Designing a minibinder for adenylate kinase

The target is adenylate kinase from Actinomycetota: MTRVVLVGPPGAGKGTQATALSHKLGVPHISTGDLFRAHIANNTELGQDVKRYLDSGQLVPDEVTNEMVRERLAQPDAVDGFLLDGFPRNVGQAAVLGEILSAADTKIDAVVEFRIDEEVVVERLLARGRDDDNESVIRHRQQVYRSETAPLLDYYADVLITIDAVGDVDQITGRVLDSIRART

The starting minibinder is: RKYDLKDKKDREYLKDQFDDFLEVNDLLKKNPNDKILREYYKSMQKFFKENYGDFSEAIKEFAKYQ

Predicted starting complex, target first:
């Protein structure tokens, strides 16, 4: 199993897990954050599009994010597998990912959800947050996150792996790897 | 608090803030009437502008150290 989507709220340690899992599975970690930053930094056509939306105060449309992902998944190092992080975030994006992979005669093998108590998320975000990251805003973000994520997890029900993100990094990584291997 | 891009902890902090910004962007697209998220999004834009002029310039400066 080599095509994995990672799902989790901010503060869940998803990025740390992605790094460890990428090494263990021998596949690239592809994060939308890194894609956006690279396109902006390199002033690509997509990066210029993002800058125009951000400068005008507009939201970045899914079409831009979808294209960044399509382009990245077509690269040689991603053809045989990947860990995808930050995409999809909703069912609409998941449908596009399905189209991208279907065109290459492949599919997502597992969706790994990192589950973490809301109180732990709130504590971590308050400790790392900006001065305007107050508890009520953080809790509201988490509420909206869960309401948008629930349909996404239902969409992937047949390939969903749920991991309690509790314990040391290595313990969590081990549980993920065991669950992925059990499905093969 | 001012951020020094020569400091790895500050770079990782800004990277985390940009990742949060992208999440809120996607949540707002699905929840366009959510005033709390919209104010949070505006505050994040202000955060980057105050530290680097405009948002795209902040990201360009960050990328020099990765």
């Amino acid at each position: 199993m080599t095509r994995v989507v990672l799902v989790g709220p901010p503060g869940a340690g998803k990025g740390t897990q992605a790094t460890a899992l990428s090494h263990k599975l021998g596949v690239p970690h592809i994060s939308t954050g890194d894609l956006f930053r690279a396109h902006i930094a390199n002033n690509t056509e997509l990066g210029q599009d993002v800058k125009r939306y951000l400068d005008s105060g507009q939201l970045v449309p899914d079409e831009v994010t979808n294209e960044m992902v399509r382009e990245r998944l077509a690269q040689p190092d991603a053809v045989d597998g990947f860990l995808l992080d930050g995409f999809p975030r909703n069912v609409g994006q998941a449908a596009v990912l399905g189209e991208i992979l279907s065109a290459a005669d492949t599919k997502i093998d597992a969706v790994v959800e990192f589950r973490i108590d809301e109180e732990v998320v709130v504590e971590r975000l308050l400790a790392r947050g900006r001065d305007d990251d107050n508890e009520s805003v953080i809790r509201h973000r988490q509420q909206v996150y869960r309401s948008e994520t629930a349909p996404l997890l239902d969409y992937y029900a047949d390939v969903l792996i749920t991991i309690d993100a509790v314990g040391d990094v290595d313990q969590i990584t081990g549980r993920v790897l065991d669950s992925i291997r059990a499905r093969t | 608090r001012k951020y020094d891009l020569k400091d790895k902890k500050d770079r990782e902090y800004l990277k985390d803030q940009f990742d949060d910004f992208l999440e809120v962007n996607d949540l707002l697209k699905k929840n366009p009437n959510d005033k709390i998220l919209r104010e949070y999004y505006k505050s994040m834009q202000k955060f980057f502008k105050e530290n680097y002029g405009d948002f795209s310039e902040a990201i360009k400066e960050f990328a020099k150290y990765q």

All structures and binding effects described here are computed predictions, not measurements.

The binder's F55, in helix 3, rests against the target's L54. Is a candidate with F55→I predicted to bind worse than the starting design, our baseline? No, it is about equivalent, and the baseline stays. I55 still meets L54, so a branched aliphatic side chain seems to serve as well as a ring.

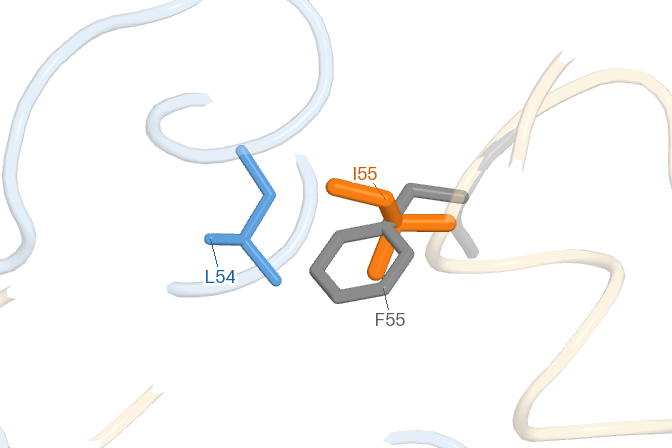
F55→I beside target L54, with the old side chain gray, the new one orange and the target's residues blue. Here and below, any dashes link polar atoms that lie close in one sampled model; the text counts only contacts that most of the models share.

If that same contact with target L54 gets a larger ring, through F55→W, does predicted binding go down? No, it stays level, and the edit is set aside. W55 keeps L54 and adds a backbone hydrogen bond with target D55, while binder D16 loses its salt bridge to target R128. Extra bulk appears to offer no net gain.

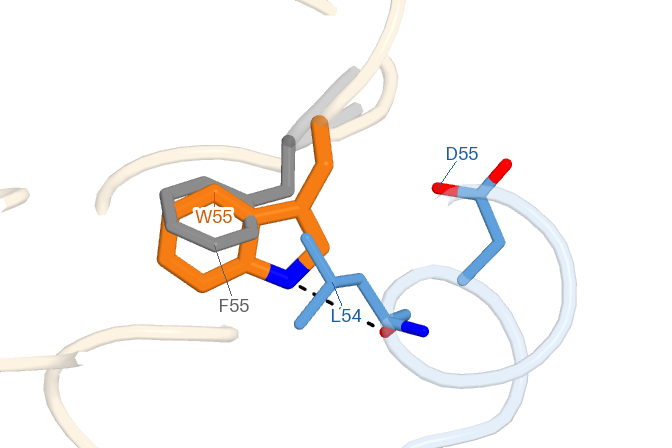
F55→W with target L54 and D55.

Binder Y13 and F62 lie against target R128 and R37, respectively. Binder D20 and E23 form salt bridges with target R141, and E23 also touches target P10. Do Y13→I, D20→V, E23→Q and F62→I together strengthen modelled binding? No, it matches the baseline, which we keep. Neither isoleucine holds a steady contact, and V20 and Q23 sit against P10 without the salt bridges. The contacts do not explain why these losses cost so little.

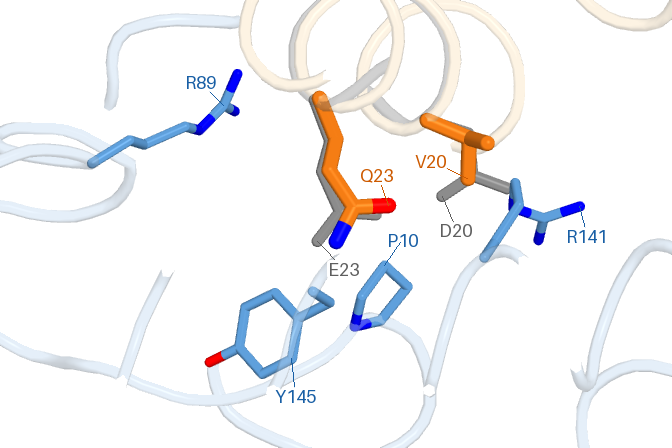
E23→Q and D20→V with target P10, R89, R141 and Y145.

Binder Q17 hydrogen-bonds to target R130, and binder L22 touches target F36 and makes a backbone hydrogen bond with R89. Binder N25 lies on target L59 and V60, and binder I36 on target H140. What is the verdict on Q17→W, L22→D, N25→Y and I36→L? The prediction is neutral, so none is carried forward.

W17 and L36 keep their neighbours, though the hydrogen bond to R130 goes. D22 trades its contacts for a salt bridge with target R37. Y25 preserves a hydrogen bond to the V60 backbone and also reaches target F36 and L54. Gains and losses may cancel.

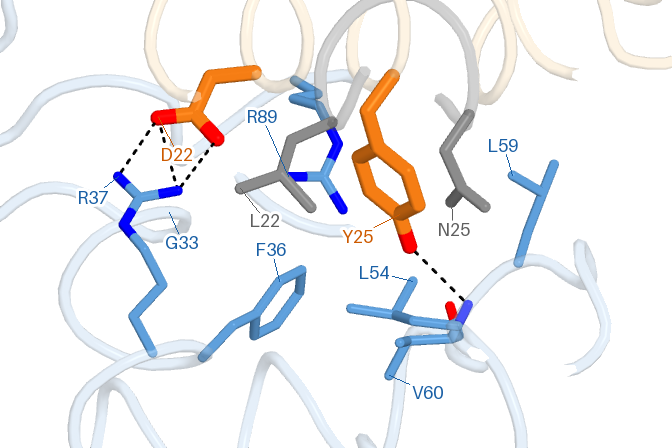
N25→Y and L22→D with target F36, R37, L54, L59, V60 and R89.

Binder K60, in helix 3, sits near another positive charge, target K51. What should we expect from K60→H? Predicted binding is comparable, and the baseline stands. H60 touches target A41 and hydrogen-bonds to its backbone. A mostly uncharged histidine should ease the repulsion, but that apparently is not enough here.

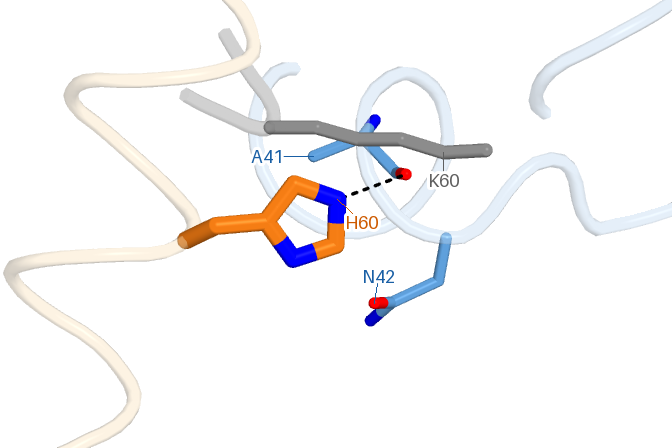
K60→H with target A41 and N42, the old binder laid onto the new pose.

Binder E12 has no steady target contact, while binder K29 touches target L59 and V60, hydrogen-bonds to the V60 backbone and pairs with D62. Binder Y40, in helix 2, lies among target R130, D133, V137 and R141, hydrogen-bonding to the last, and binder F55 meets target L54. Is a candidate with E12→Q, K29→L, Y40→L and F55→I predicted to bind worse? No, it does better and becomes the baseline.

L29 lies on target L59 and P61, L40 on V137 and I55 on L54, while Q12 still has no steady partner. Binder D20 and V24 now settle against target R141. The leucines may suit their nonpolar neighbours, and removing the tyrosine may let helix 1 fit more closely. No single edit can take the credit, although F55→I was neutral alone.

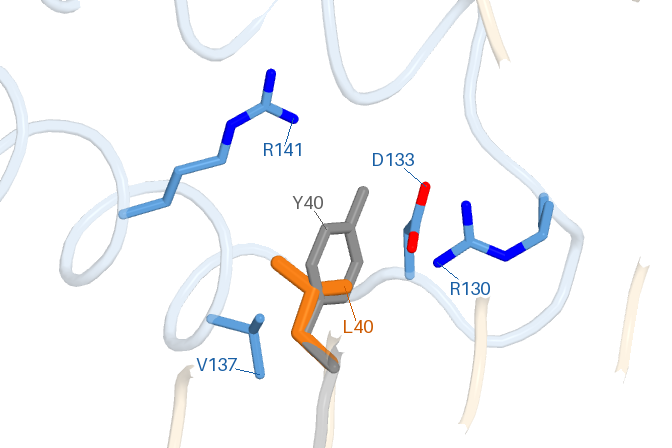
Y40→L with target R130, D133, V137 and R141.

Binder D19 pairs with target R37, and binder E23 with target R141 beside P10 and R89. Binder L29 covers target L59 and P61, and binder I59 meets target R37 and I40. After D19→F, E23→H, L29→F and I59→T, does computed binding fall? Yes, steeply, and the candidate is dropped.

F19 touches target G86, H23 meets target P10 and Y145, F29 extends to target D62, and T59 keeps the old neighbours. The salt bridges at binder positions 19 and 23 vanish, as does that from binder D16 to target R128. Stripping acids from a helix that faces arginines is a plausible cause, though not an isolated one.

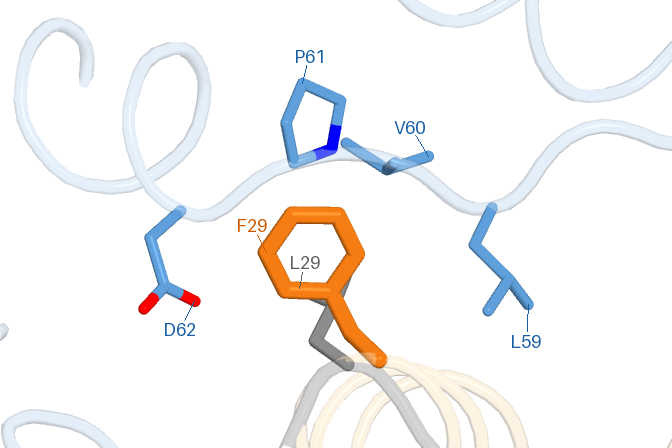
L29→F with target L59, V60, P61 and D62.

Binder N25 hydrogen-bonds to the target's V60 backbone, and binder K30 pairs with target D62. Binder D34, in a loop, hydrogen-bonds to target H140, and binder I36 touches target V137 and H140. Do N25→F, K30→R, D34→H and I36→N bring stronger predicted binding? No, it weakens greatly, and the baseline stays.

R30 keeps the lysine's contacts, but F25 and H34 touch the target without those hydrogen bonds, and N36 loses V137. Binder D26 also loses its polar links to target R89 and Q93. The combined loss of polar anchoring may account for the drop.

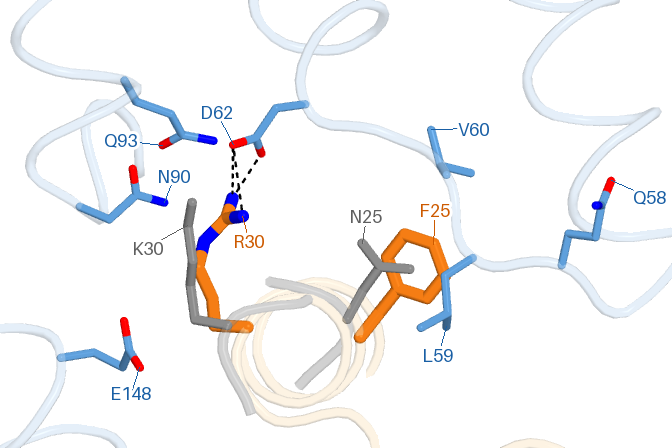
K30→R and N25→F with target L59, V60, D62, N90, Q93 and E148.

Binder Q45, in helix 2, only grazes target L54 and G57. What is the verdict on Q45→R? It is computed to be neutral and is not kept. R45 lies against G57 and hydrogen-bonds to the L54 backbone, but a bond at the rim may do little more than replace one with water.

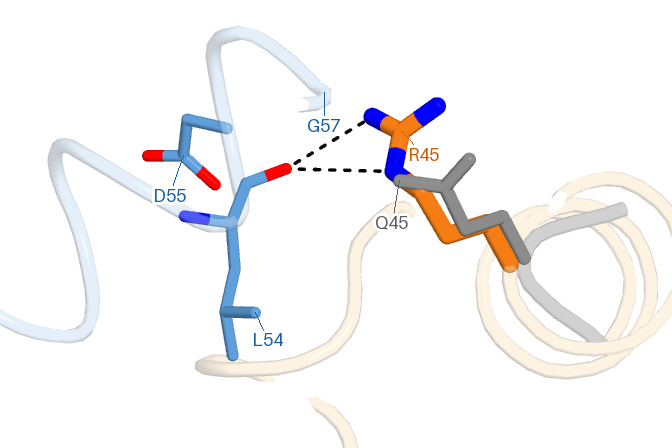
Q45→R with target L54, D55 and G57.

Binder K15, in helix 1, rests against target R37 despite their like charges. What outcome should K15→Y give? Binding is expected to be comparable, so the lysine stays. Y15 touches R37 without the repulsion, but binder F62 loses contact with that arginine, perhaps offsetting any benefit.

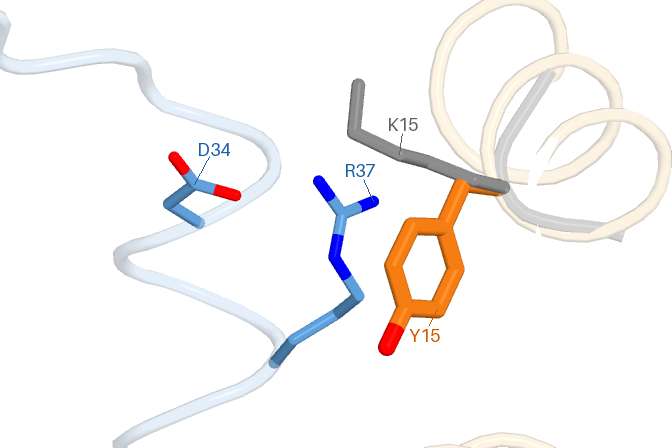
K15→Y with target D34 and R37.

Binder K60 still sits near the positive charge of target K51. Is the K60→I candidate predicted to bind worse than the baseline? No, it is better, and the edit is carried forward. I60 only brushes target I40, A41 and K51. Relief of repulsion may contribute, yet histidine gave no gain on the earlier baseline. A nonpolar side chain may suit this edge better, though such light contacts do not fully explain the result.

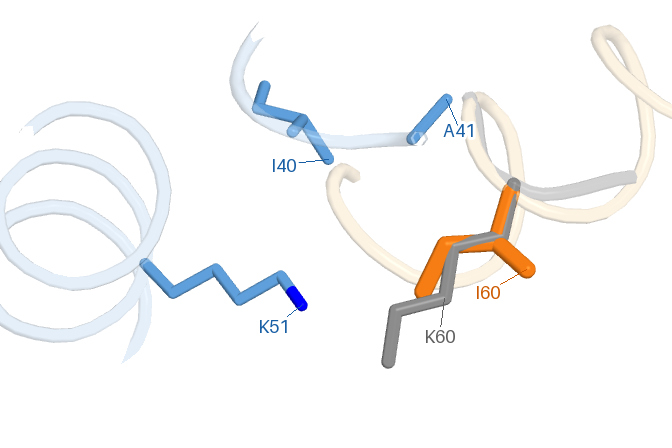
K60→I with target I40, A41 and K51.

Binder F18, I59 and F62 gather around target R37, with F18 also on target F36 and I59 on target I40. Binder L29 rests on target L59 and P61. With F18→W, L29→W, I59→F and F62→S, does modelled binding go down? Yes, it does, and the edits are discarded.

W29 reaches target D62 and F59 keeps its neighbours, but W18 has no steady contact and S62 scarcely reaches R37. Binder K15 also leaves R37, and binder D19 loses its salt bridge there. Disturbing this cluster is a likely contributor.

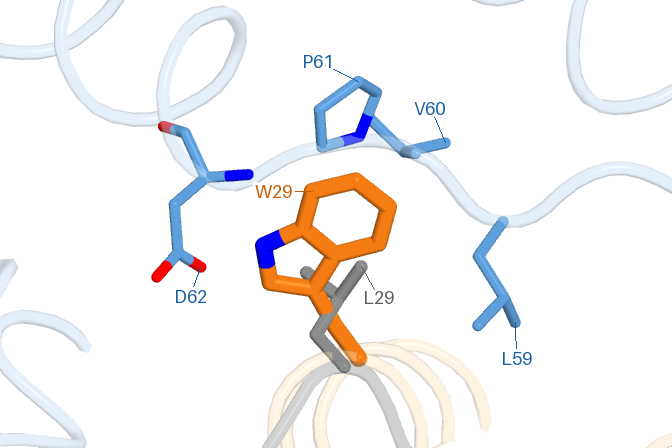
L29→W with target L59, V60, P61 and D62.

Binder L28 and L29 share target L59, binder S43 hydrogen-bonds to target R130 and D132, and binder I59 lies on target R37 and I40. Do L28→W, L29→F, S43→Y and I59→E strengthen predicted binding? No, it becomes far weaker, and the baseline holds.

W28, F29 and E59 retain their neighbours. Y43 touches target D131 and D132 without the serine's hydrogen bonds, and binder D16 parts from target R128. Crowding, lost hydrogen bonds and a charge beside nonpolar I40 could each play a part.

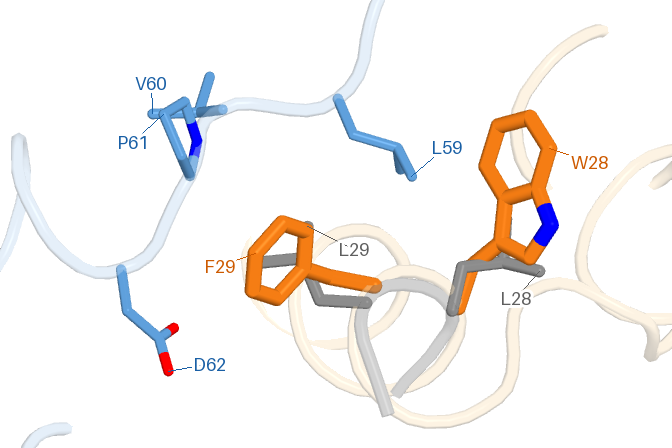
L29→F and L28→W with target L59, V60, P61 and D62.

Binder Q17, in helix 1, hydrogen-bonds to the target's R130 and R128 backbone. What is the verdict on Q17→L? The prediction is neutral, and the glutamine stays. L17 lies against R130 instead. Binder D16 loses its salt bridge to R128 while binder D20 gains one to R130, suggesting that this region can exchange contacts at little cost.

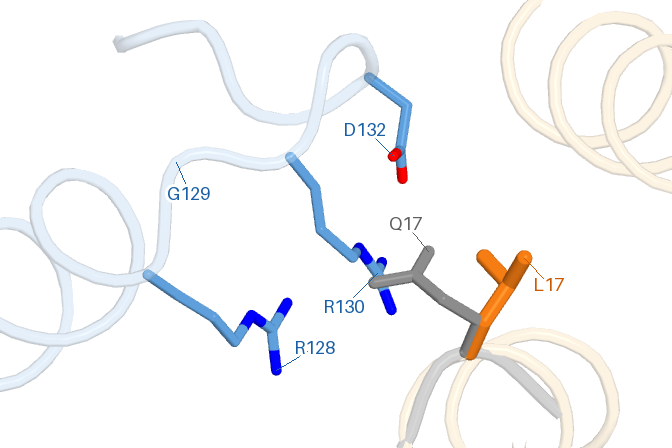
Q17→L with target R128, G129, R130 and D132.

Binder L29, near the end of helix 1, touches target L59 and P61. How should L29→R compare with the baseline? Predicted binding is similar, so the leucine remains. R29 meets the same residues, probably through its hydrocarbon stem. This suggests that the earlier gain involving K29→L was not simply a matter of removing a charge.

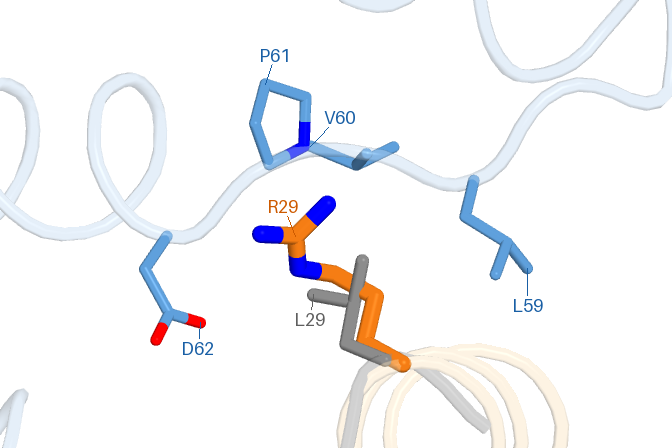
L29→R with target L59, V60, P61 and D62.

The best design overall carries E12→Q, K29→L, Y40→L, F55→I and K60→I. It has a confidently modelled interface and is predicted to bind better than the start. Its sequence is: RKYDLKDKKDRQYLKDQFDDFLEVNDLLLKNPNDKILRELYKSMQKFFKENYGDISEAIIEFAKYQ

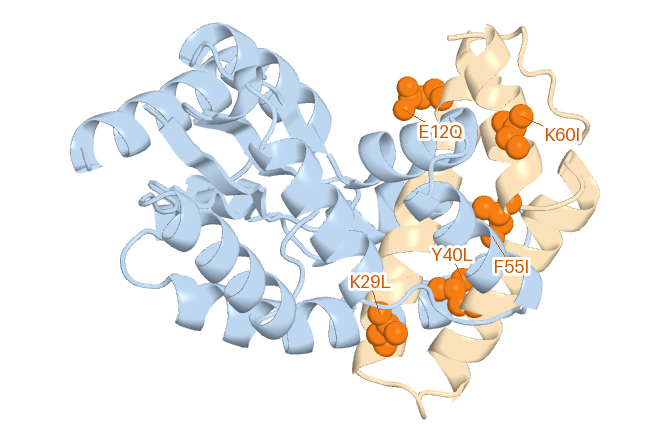
The whole final complex, with the target pale blue, the binder pale orange and side chains that differ from the start as orange spheres.

What, then, does this target want? The predictions favor an acidic helix 1, with binder D16, D19, D20, E23 and D26 facing the target's R37, R89, R128 and R141, although one candidate tolerates losing D20 and E23. They favor nonpolar side chains at binder positions 18, 21, 55 and 59 against target F36, R37, I40 and L54, and at 27, 28, 37 and 40 against target L59, V137 and V144. Short hydrogen-bonding residues at binder positions 25, 34 and 43 look worth keeping, and isoleucine at 60 is the only edit predicted to help by itself.

Binder positions 15, 17, 45 and 55 tolerate the single edits tried, and position 29 accepts leucine or arginine. The predictions argue against disrupting the cluster around target R37. Every candidate that combines an aromatic residue at binder position 29 with a replacement of I59 also fares worse, so that pairing is best avoided, even though its effects cannot be separated from those of the accompanying edits.